User: This site on a YceI family protein from Betaproteobacteria mixes aromatic and aliphatic side chains with acidic ones. How can an antibody cover the greasy parts while accommodating carboxylates that prefer water?

The target: MGALRYGLAGLLLSAGLAAQAQTVDLAKSQLKFTFKQEEVPVEGQFRKFAAQVSFDPAKPEAGKAEVSVELSSVDGGSPDATGELGKKSWFDSAHFPQAKFSASGFKALGGGKFQAPGKLSLKGKTLPVTVTFTSKPEGKGLLLTGSTTVNRLAFAVGDGVWADTDSVADAVQVQFKLLVNP

The starting Fv: VH: QVQLQQSGPRLVRPSQTLSLTCAISGDSVSRGAIYWSWIRQSPSRGLEWLGRTLKARKFDNDYAVSVKSRITVNPDTSRNQFTLQLNSVTPEDTALYYCARSRLNFQKIHALKFDYWGQGTLVTVSS VL: QSALTQPASVSGSPGQSITISCTGTSSVVEYMDYLNWYQQHPDKAPKVLLYEVSKRPSGVSSRFSGSKSGNTASLTISGLQAEDQADYHCSSYASEGPQVFGGGTKLTVL

Modelled complex:
Amino acid sequence: MGALRYGLAGLLLSAGLAAQAQTVDLAKSQLKFTFKQEEVPVEGQFRKFAAQVSFDPAKPEAGKAEVSVELSSVDGGSPDATGELGKKSWFDSAHFPQAKFSASGFKALGGGKFQAPGKLSLKGKTLPVTVTFTSKPEGKGLLLTGSTTVNRLAFAVGDGVWADTDSVADAVQVQFKLLVNP
Amino acid sequence: QVQLQQSGPRLVRPSQTLSLTCAISGDSVSRGAIYWSWIRQSPSRGLEWLGRTLKARKFDNDYAVSVKSRITVNPDTSRNQFTLQLNSVTPEDTALYYCARSRLNFQKIHALKFDYWGQGTLVTVSS
Amino acid sequence: QSALTQPASVSGSPGQSITISCTGTSSVVEYMDYLNWYQQHPDKAPKVLLYEVSKRPSGVSSRFSGSKSGNTASLTISGLQAEDQADYHCSSYASEGPQVFGGGTKLTVL
């Protein structure tokens, strides 16, 4: 009986530490992307994602982020683009339903700018990705606005007929706004 | 700047194979998201799309149903050209044959237009 | 049966406006927003005149315009000129295959 009491006390301490975690207001948050076919931008967004962010602008080195994206929630800006993005040559969302980003140890760049060095898992591959963002007070919380560039072919996204970078650019601009509340 | 130059025989005997070539300048047959097509024109059927080739992908509908059992369209990367082979021809295959290019638009995959055409090759199938 | 139907001929006098129709069957109706028009002069290959119903490529005169109502697309040529005498073809994606053409319309300038 003593081991169960210490085990329960340990769980309560872990729950107490988690009670200070910030929350992301997903209704006031967004995750968008842009790439080009030839010189024509294709803009899209993910309508369903989860994010856990721990960030204090005074202590960026303690910063952490975990983001999970439901790839089937993609809106490619048209029915045809949305349909293509789910296919095997793109996200293959039937077999890889989520993309995941994790980052820790943020760096201050000055002027209210920060870096979040992390890893992106997408279509079965995990590669380093660094996100740059700004932090601005918004109500009682922080509005994090940022971007990163992802090379889609490194994740085999848009391969096959779409792999020719003269037709569809390799670079994908990812843009986000996250409202993080105490 | 893109030009398509056709070559091939103008007379083919029934039951033989019709072979035509389309040489490309100002573009590459291996360029992604570009369809290279053959289209023919006759008084009785007007313009008729026959088939296409696309880098790195084959589709079940790459050939028109009317010729699907007899047609092959192949790229030739080394010569920057593509070919039509139509087997077992009959006099009903007598037509003016064109090669043509179209782009696959990611936002509008059904919005295909033939923006460049070859000069045409009149092929007569007769004994 | 033809999936796209055009009149066989249309005529007009210089300076007039004329319209050429292209009517789709059920196999093309859902793709009609992507209908193209081609102009073909005698002994020449077709060239794209309009695409996506009404869009003009660079170099095509604003005298050429297009529209769609339901399953019928229309090509209108205003200020008709002698060089407009040609064959005109509509084309669309179809459910049974990636391209179908109308039968063509011969325009005669009187």

Reply: Comparing mutants with the incumbent, the best design so far, offers clues. All structures and outcomes here are computed predictions, untested by experiment. Numbering is sequential along each chain. HC and LC mark the antibody's heavy and light chains, and unprefixed residues are the target's.

User: HC Ile109 rests against Asp80 and Glu84, and its backbone hydrogen-bonds to Asp80. What does HC I109K do?

Reply: Predicted affinity falls sharply, and no reliable pose emerges. Although lysine looks suited to acidic neighbours, branched, nonpolar packing may matter more here.

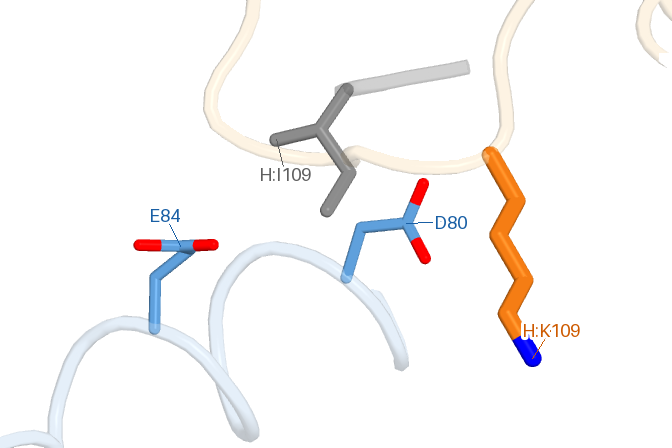
HC I109K laid onto the earlier pose, with the old side chain gray, the new one orange, and target Asp80 and Glu84 blue. Dashes in these pictures mark polar contacts in a single prediction; some don't hold up in repeat predictions, and the text doesn't count them.

User: HC Phe106 sits among Phe35, Val42, Ala81, Glu84, Leu85, Trp90 and Trp162, its backbone bonded to Gln37. What about HC F106M?

Reply: Predicted affinity holds about level, so the incumbent stays. Methionine keeps most of these neighbours, loses Val42 and Leu85, and adds a backbone hydrogen bond with Ala81, while several contacts shift elsewhere. A flexible hydrophobic chain can apparently stand in for the ring.

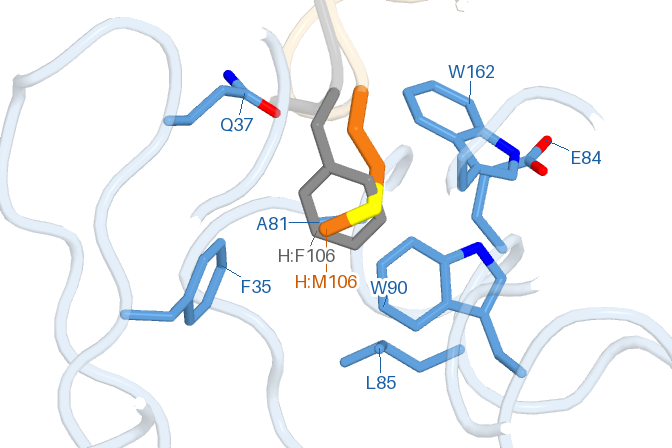
HC F106M with target residues including Phe35, Ala81, Trp90 and Trp162.

User: And HC L104Y? The leucine touches Val161 and Trp162 and makes a backbone hydrogen bond to Gln37.

Reply: Predicted affinity falls. The mutant's placement is uncertain, but the larger phenol may fit poorly beside Trp162.

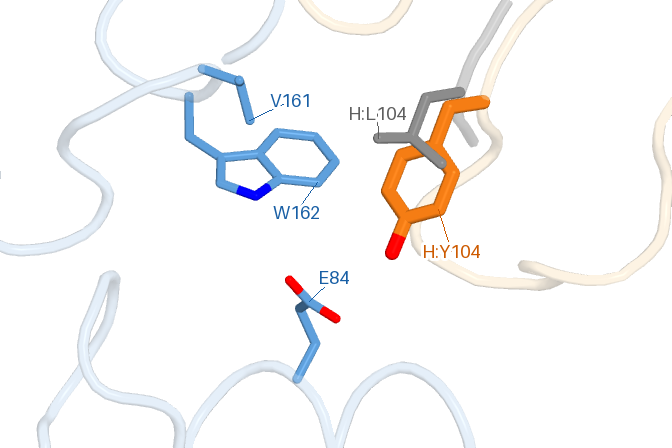
HC L104Y with target Glu84, Val161 and Trp162.

User: HC N105T/F106D changes an asparagine that grazes Gln37 and Trp162, plus the phenylalanine in the pocket. What follows?

Reply: A steep fall in predicted affinity, with no dependable pose. Burying a carboxylate among hydrophobic residues near Glu84 is probably costly, though the threonine's share cannot be separated.

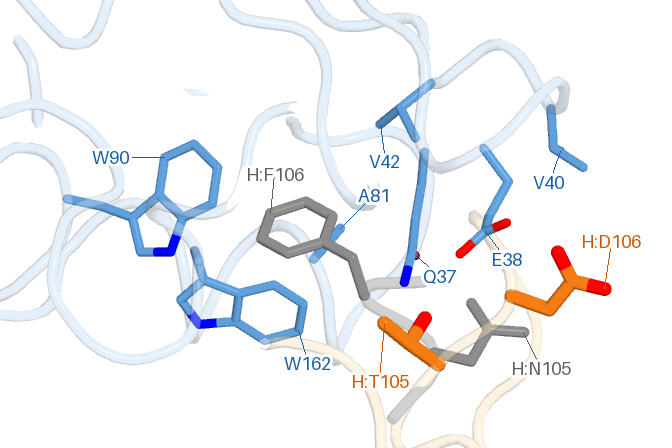
HC N105T/F106D laid onto the earlier pose, with target residues including Gln37, Trp90 and Trp162.

User: HC Gln107 lies against Val42, and its backbone bonds to Ser78. How does HC Q107G fare?

Reply: Its predicted affinity falls, and its contacts are unresolved. Glycine removes the side chain and may also loosen the CDR-H3 loop.

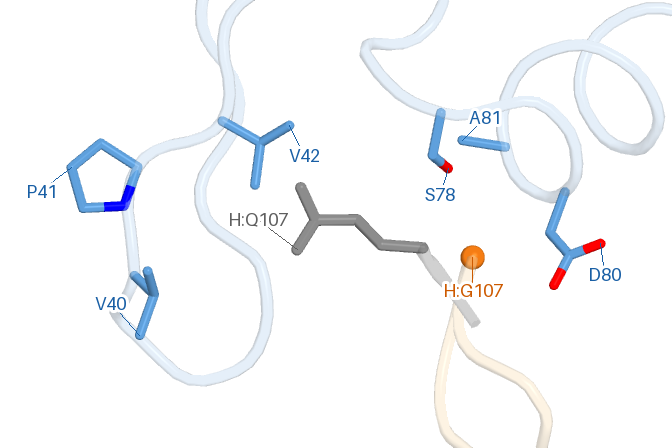
HC Q107G with target residues including Val42 and Ser78.

User: What if HC F106Y adds a hydroxyl to the ring beside Phe35 and Trp90?

Reply: Predicted affinity falls a long way, leaving no trustworthy pose. Since methionine is tolerated, the pocket probably lacks the room or the polar partner that a hydroxyl needs.

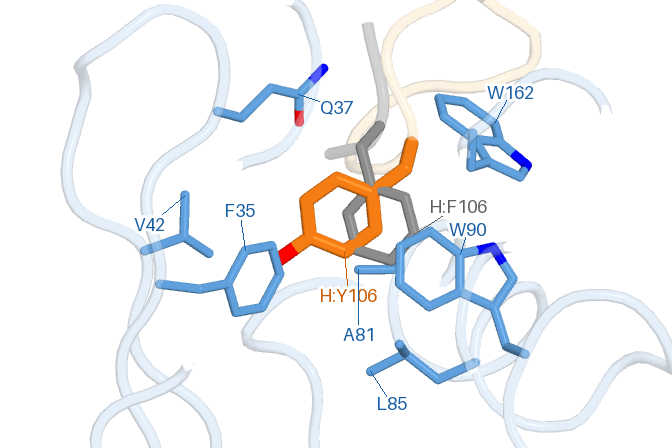
HC F106Y with target residues including Phe35, Leu85 and Trp90.

User: HC Phe59 in CDR-H2 has no consistent target contact, while HC Arg103 forms a salt bridge with Glu38. What about HC F59I/R103K?

Reply: Predicted affinity rises, making this mutant the incumbent. HC Ile59 also lacks steady contact, HC Lys103 only brushes Glu38, and HC Leu104 loses its packing with Val161. These contacts do not explain the gain, and neither mutation can take sole credit.

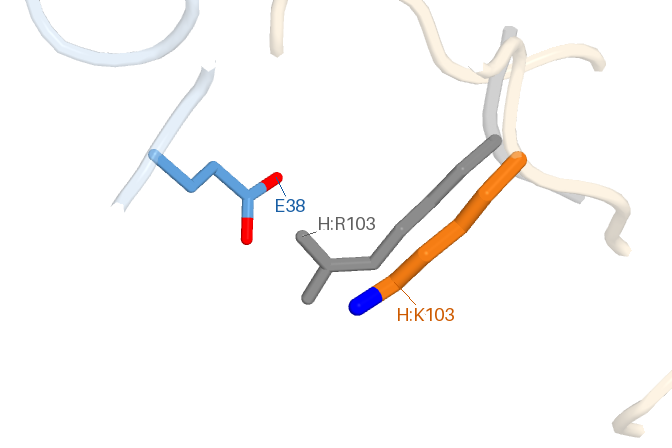
HC R103K with target Glu38.

User: HC Gln107 now touches Val42 and bonds to Ser78 through both backbone and side chain. What happens with HC Q107P?

Reply: Proline lowers predicted affinity. It settles against Asp80, Ala81 and Glu84 instead, while HC Leu104 and HC Ile109 lose their backbone bonds to Gln37 and Asp80. As with glycine, losing the amide and altering the backbone's freedom are plausible causes.

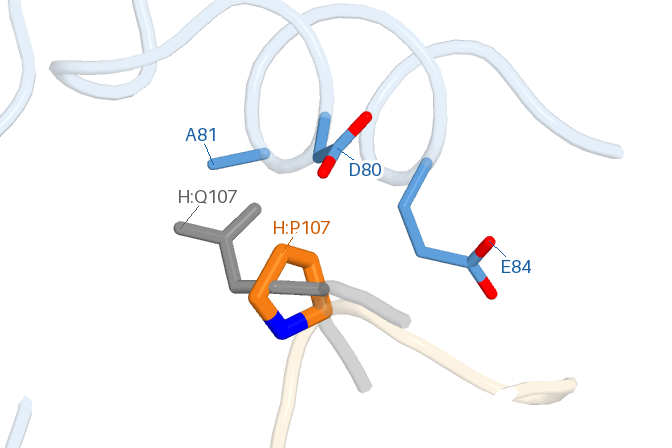
HC Q107P, with the old binder laid onto the new pose beside target Asp80, Ala81 and Glu84.

User: Consider HC K108V/I109L. The lysine skims Asp80, and the isoleucine contacts Asp80 and Glu84.

Reply: For this pair, predicted affinity falls. Valine still skims Asp80, while leucine keeps the old contacts and reaches Trp162. Removing a positive charge near an acidic surface might hurt, as might the changed branching, but neither is isolated.

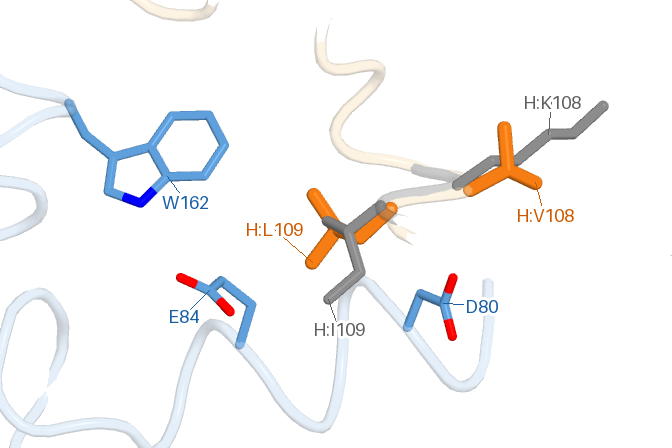
HC K108V/I109L with target Asp80, Glu84 and Trp162.

User: HC Arg31 in CDR-H1 pairs with Glu38 in the starting design, but only grazes Asp164 in the incumbent. What does HC R31H give?

Reply: A fall in predicted affinity. Histidine makes marginal contact with Glu38. Being mostly neutral, it may forfeit arginine's longer-range attraction to these carboxylates.

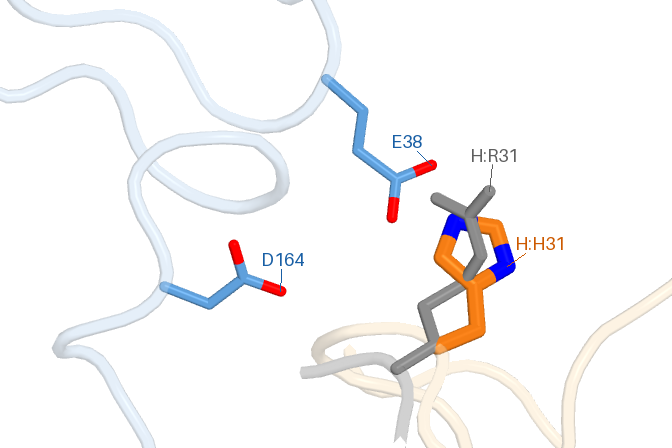
HC R31H with target Glu38 and Asp164.

User: Nearby, HC Ala33 is just within reach of Gln37, Val161, Trp162 and Ser167. How about HC A33H?

Reply: Predicted affinity falls. Histidine hydrogen-bonds to Glu38 and lies against it and Ser167, but HC Phe106 loses Val42. The new polar contact may not repay the cost of accommodating a rigid, polar ring.

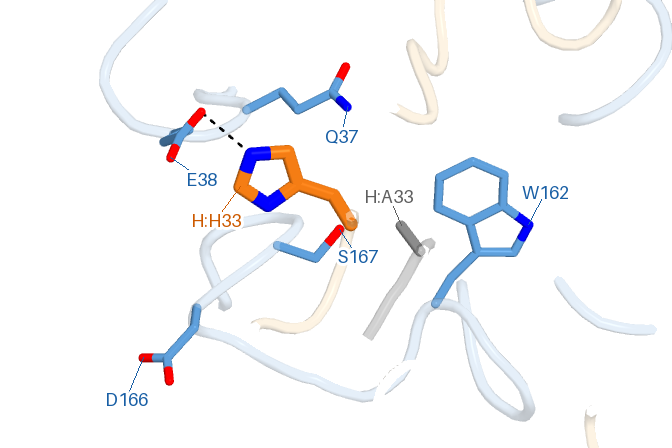
HC A33H with target residues including Glu38 and Ser167.

User: And HC A33L, at that same lightly engaged alanine?

Reply: Here predicted affinity rises, and the mutation joins the incumbent. Leucine nestles against Gln37, Trp162 and Ser167, while HC His110 gains packing and hydrogen bonds with Asp80. An aliphatic chain seems to fill space that alanine leaves empty and histidine suits poorly.

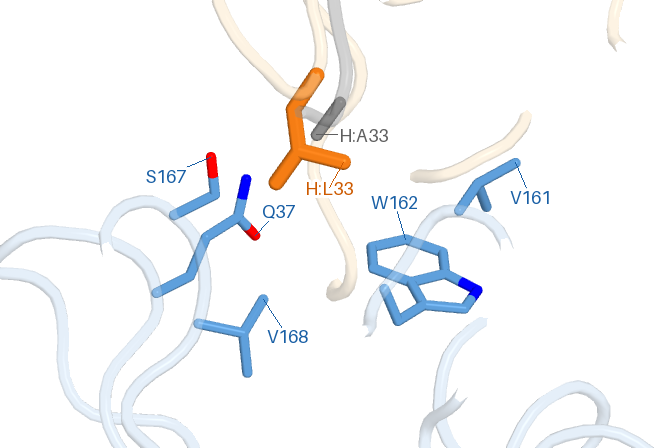
HC A33L with target residues including Gln37, Trp162 and Ser167.

User: HC L104I/F106H alters the leucine against Trp162 and the pocket phenylalanine, both backbone-bonded to Gln37. What is the result?

Reply: Predicted affinity falls heavily, and the complex has no well-defined arrangement. Histidine's polarity is a likely culprit, consistent with the tyrosine result, although isoleucine may contribute.

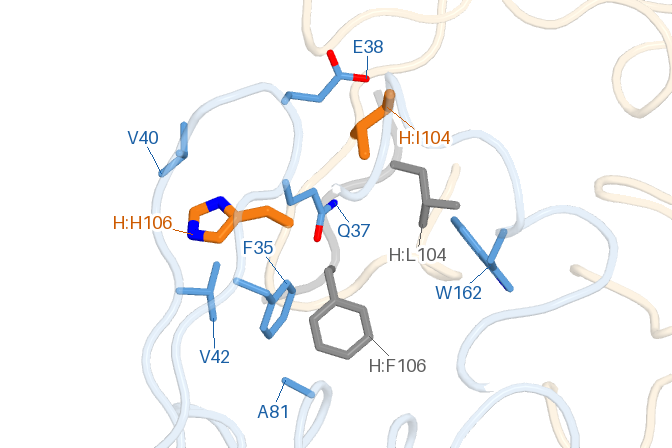
HC L104I/F106H with target residues including Phe35, Gln37 and Trp162.

User: HC Leu54 in CDR-H2 leans on Val161. What does HC L54I change?

Reply: Predicted affinity rises, so this becomes the incumbent. Isoleucine keeps the Val161 contact, HC Ala56 joins it there, HC Arg57 gains a salt bridge with Asp159, and HC Leu33 reaches Val168. HC Leu104 loses its backbone bond to Gln37. Branching closer to the backbone may seat CDR-H2 better against this target loop.

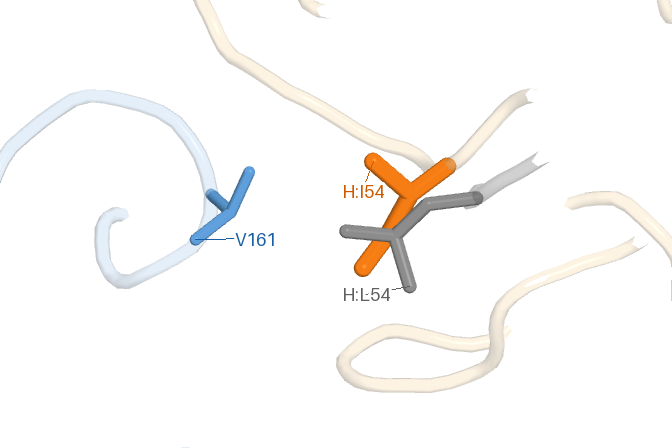
HC L54I with target Val161.

User: Which design is best overall?

Reply: The one carrying HC A33L/L54I/F59I/R103K, with predicted affinity far above the start and a confidently modelled interface.

Its sequence: VH: QVQLQQSGPRLVRPSQTLSLTCAISGDSVSRGLIYWSWIRQSPSRGLEWLGRTIKARKIDNDYAVSVKSRITVNPDTSRNQFTLQLNSVTPEDTALYYCARSKLNFQKIHALKFDYWGQGTLVTVSS VL: QSALTQPASVSGSPGQSITISCTGTSSVVEYMDYLNWYQQHPDKAPKVLLYEVSKRPSGVSSRFSGSKSGNTASLTISGLQAEDQADYHCSSYASEGPQVFGGGTKLTVL

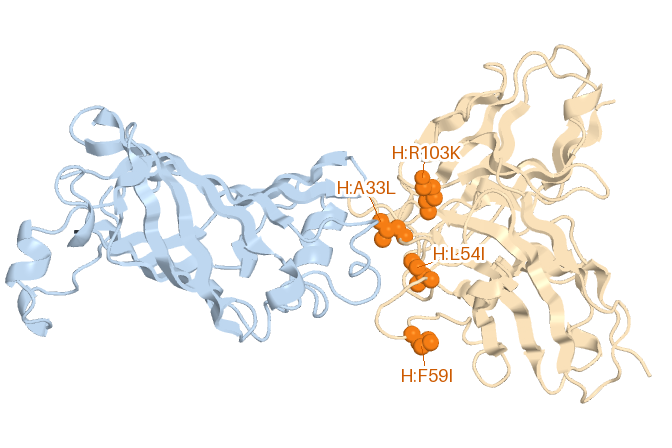
The final complex, with the target pale blue, the binder pale orange, and side chains that differ from the start as orange spheres.

User: So what does this target want from a binder?

Reply: The predictions favor a nonpolar anchor at HC position 106, phenylalanine or about equally methionine, in the pocket lined by Phe35, Trp90 and Trp162. Around it, they favor HC Leu104 against Trp162, HC Gln107 bonding to Gly76 and Ser78, and HC Ile109 against Asp80 and Glu84. HC His110 and LC Tyr34 also meet Asp80, though neither is varied here.

Along the target loop from Asp159 to Val168, the preference is for aliphatic packing by HC Leu33 and HC Ile54, flanked by salt bridges from HC Lys55 to Asp164 and HC Arg57 to Asp159. HC Ile59 and HC Lys103 are supported only as a pair.

On the heavy chain, the predictions argue against polar groups at 106, tyrosine at 104, glycine or proline at 107, lysine at 109, and histidine at 31 or 33. Overall they favor closely fitted hydrophobic side chains with polar partners around them: a nearby carboxylate or an extra hydrogen bond is not enough to justify a mutation.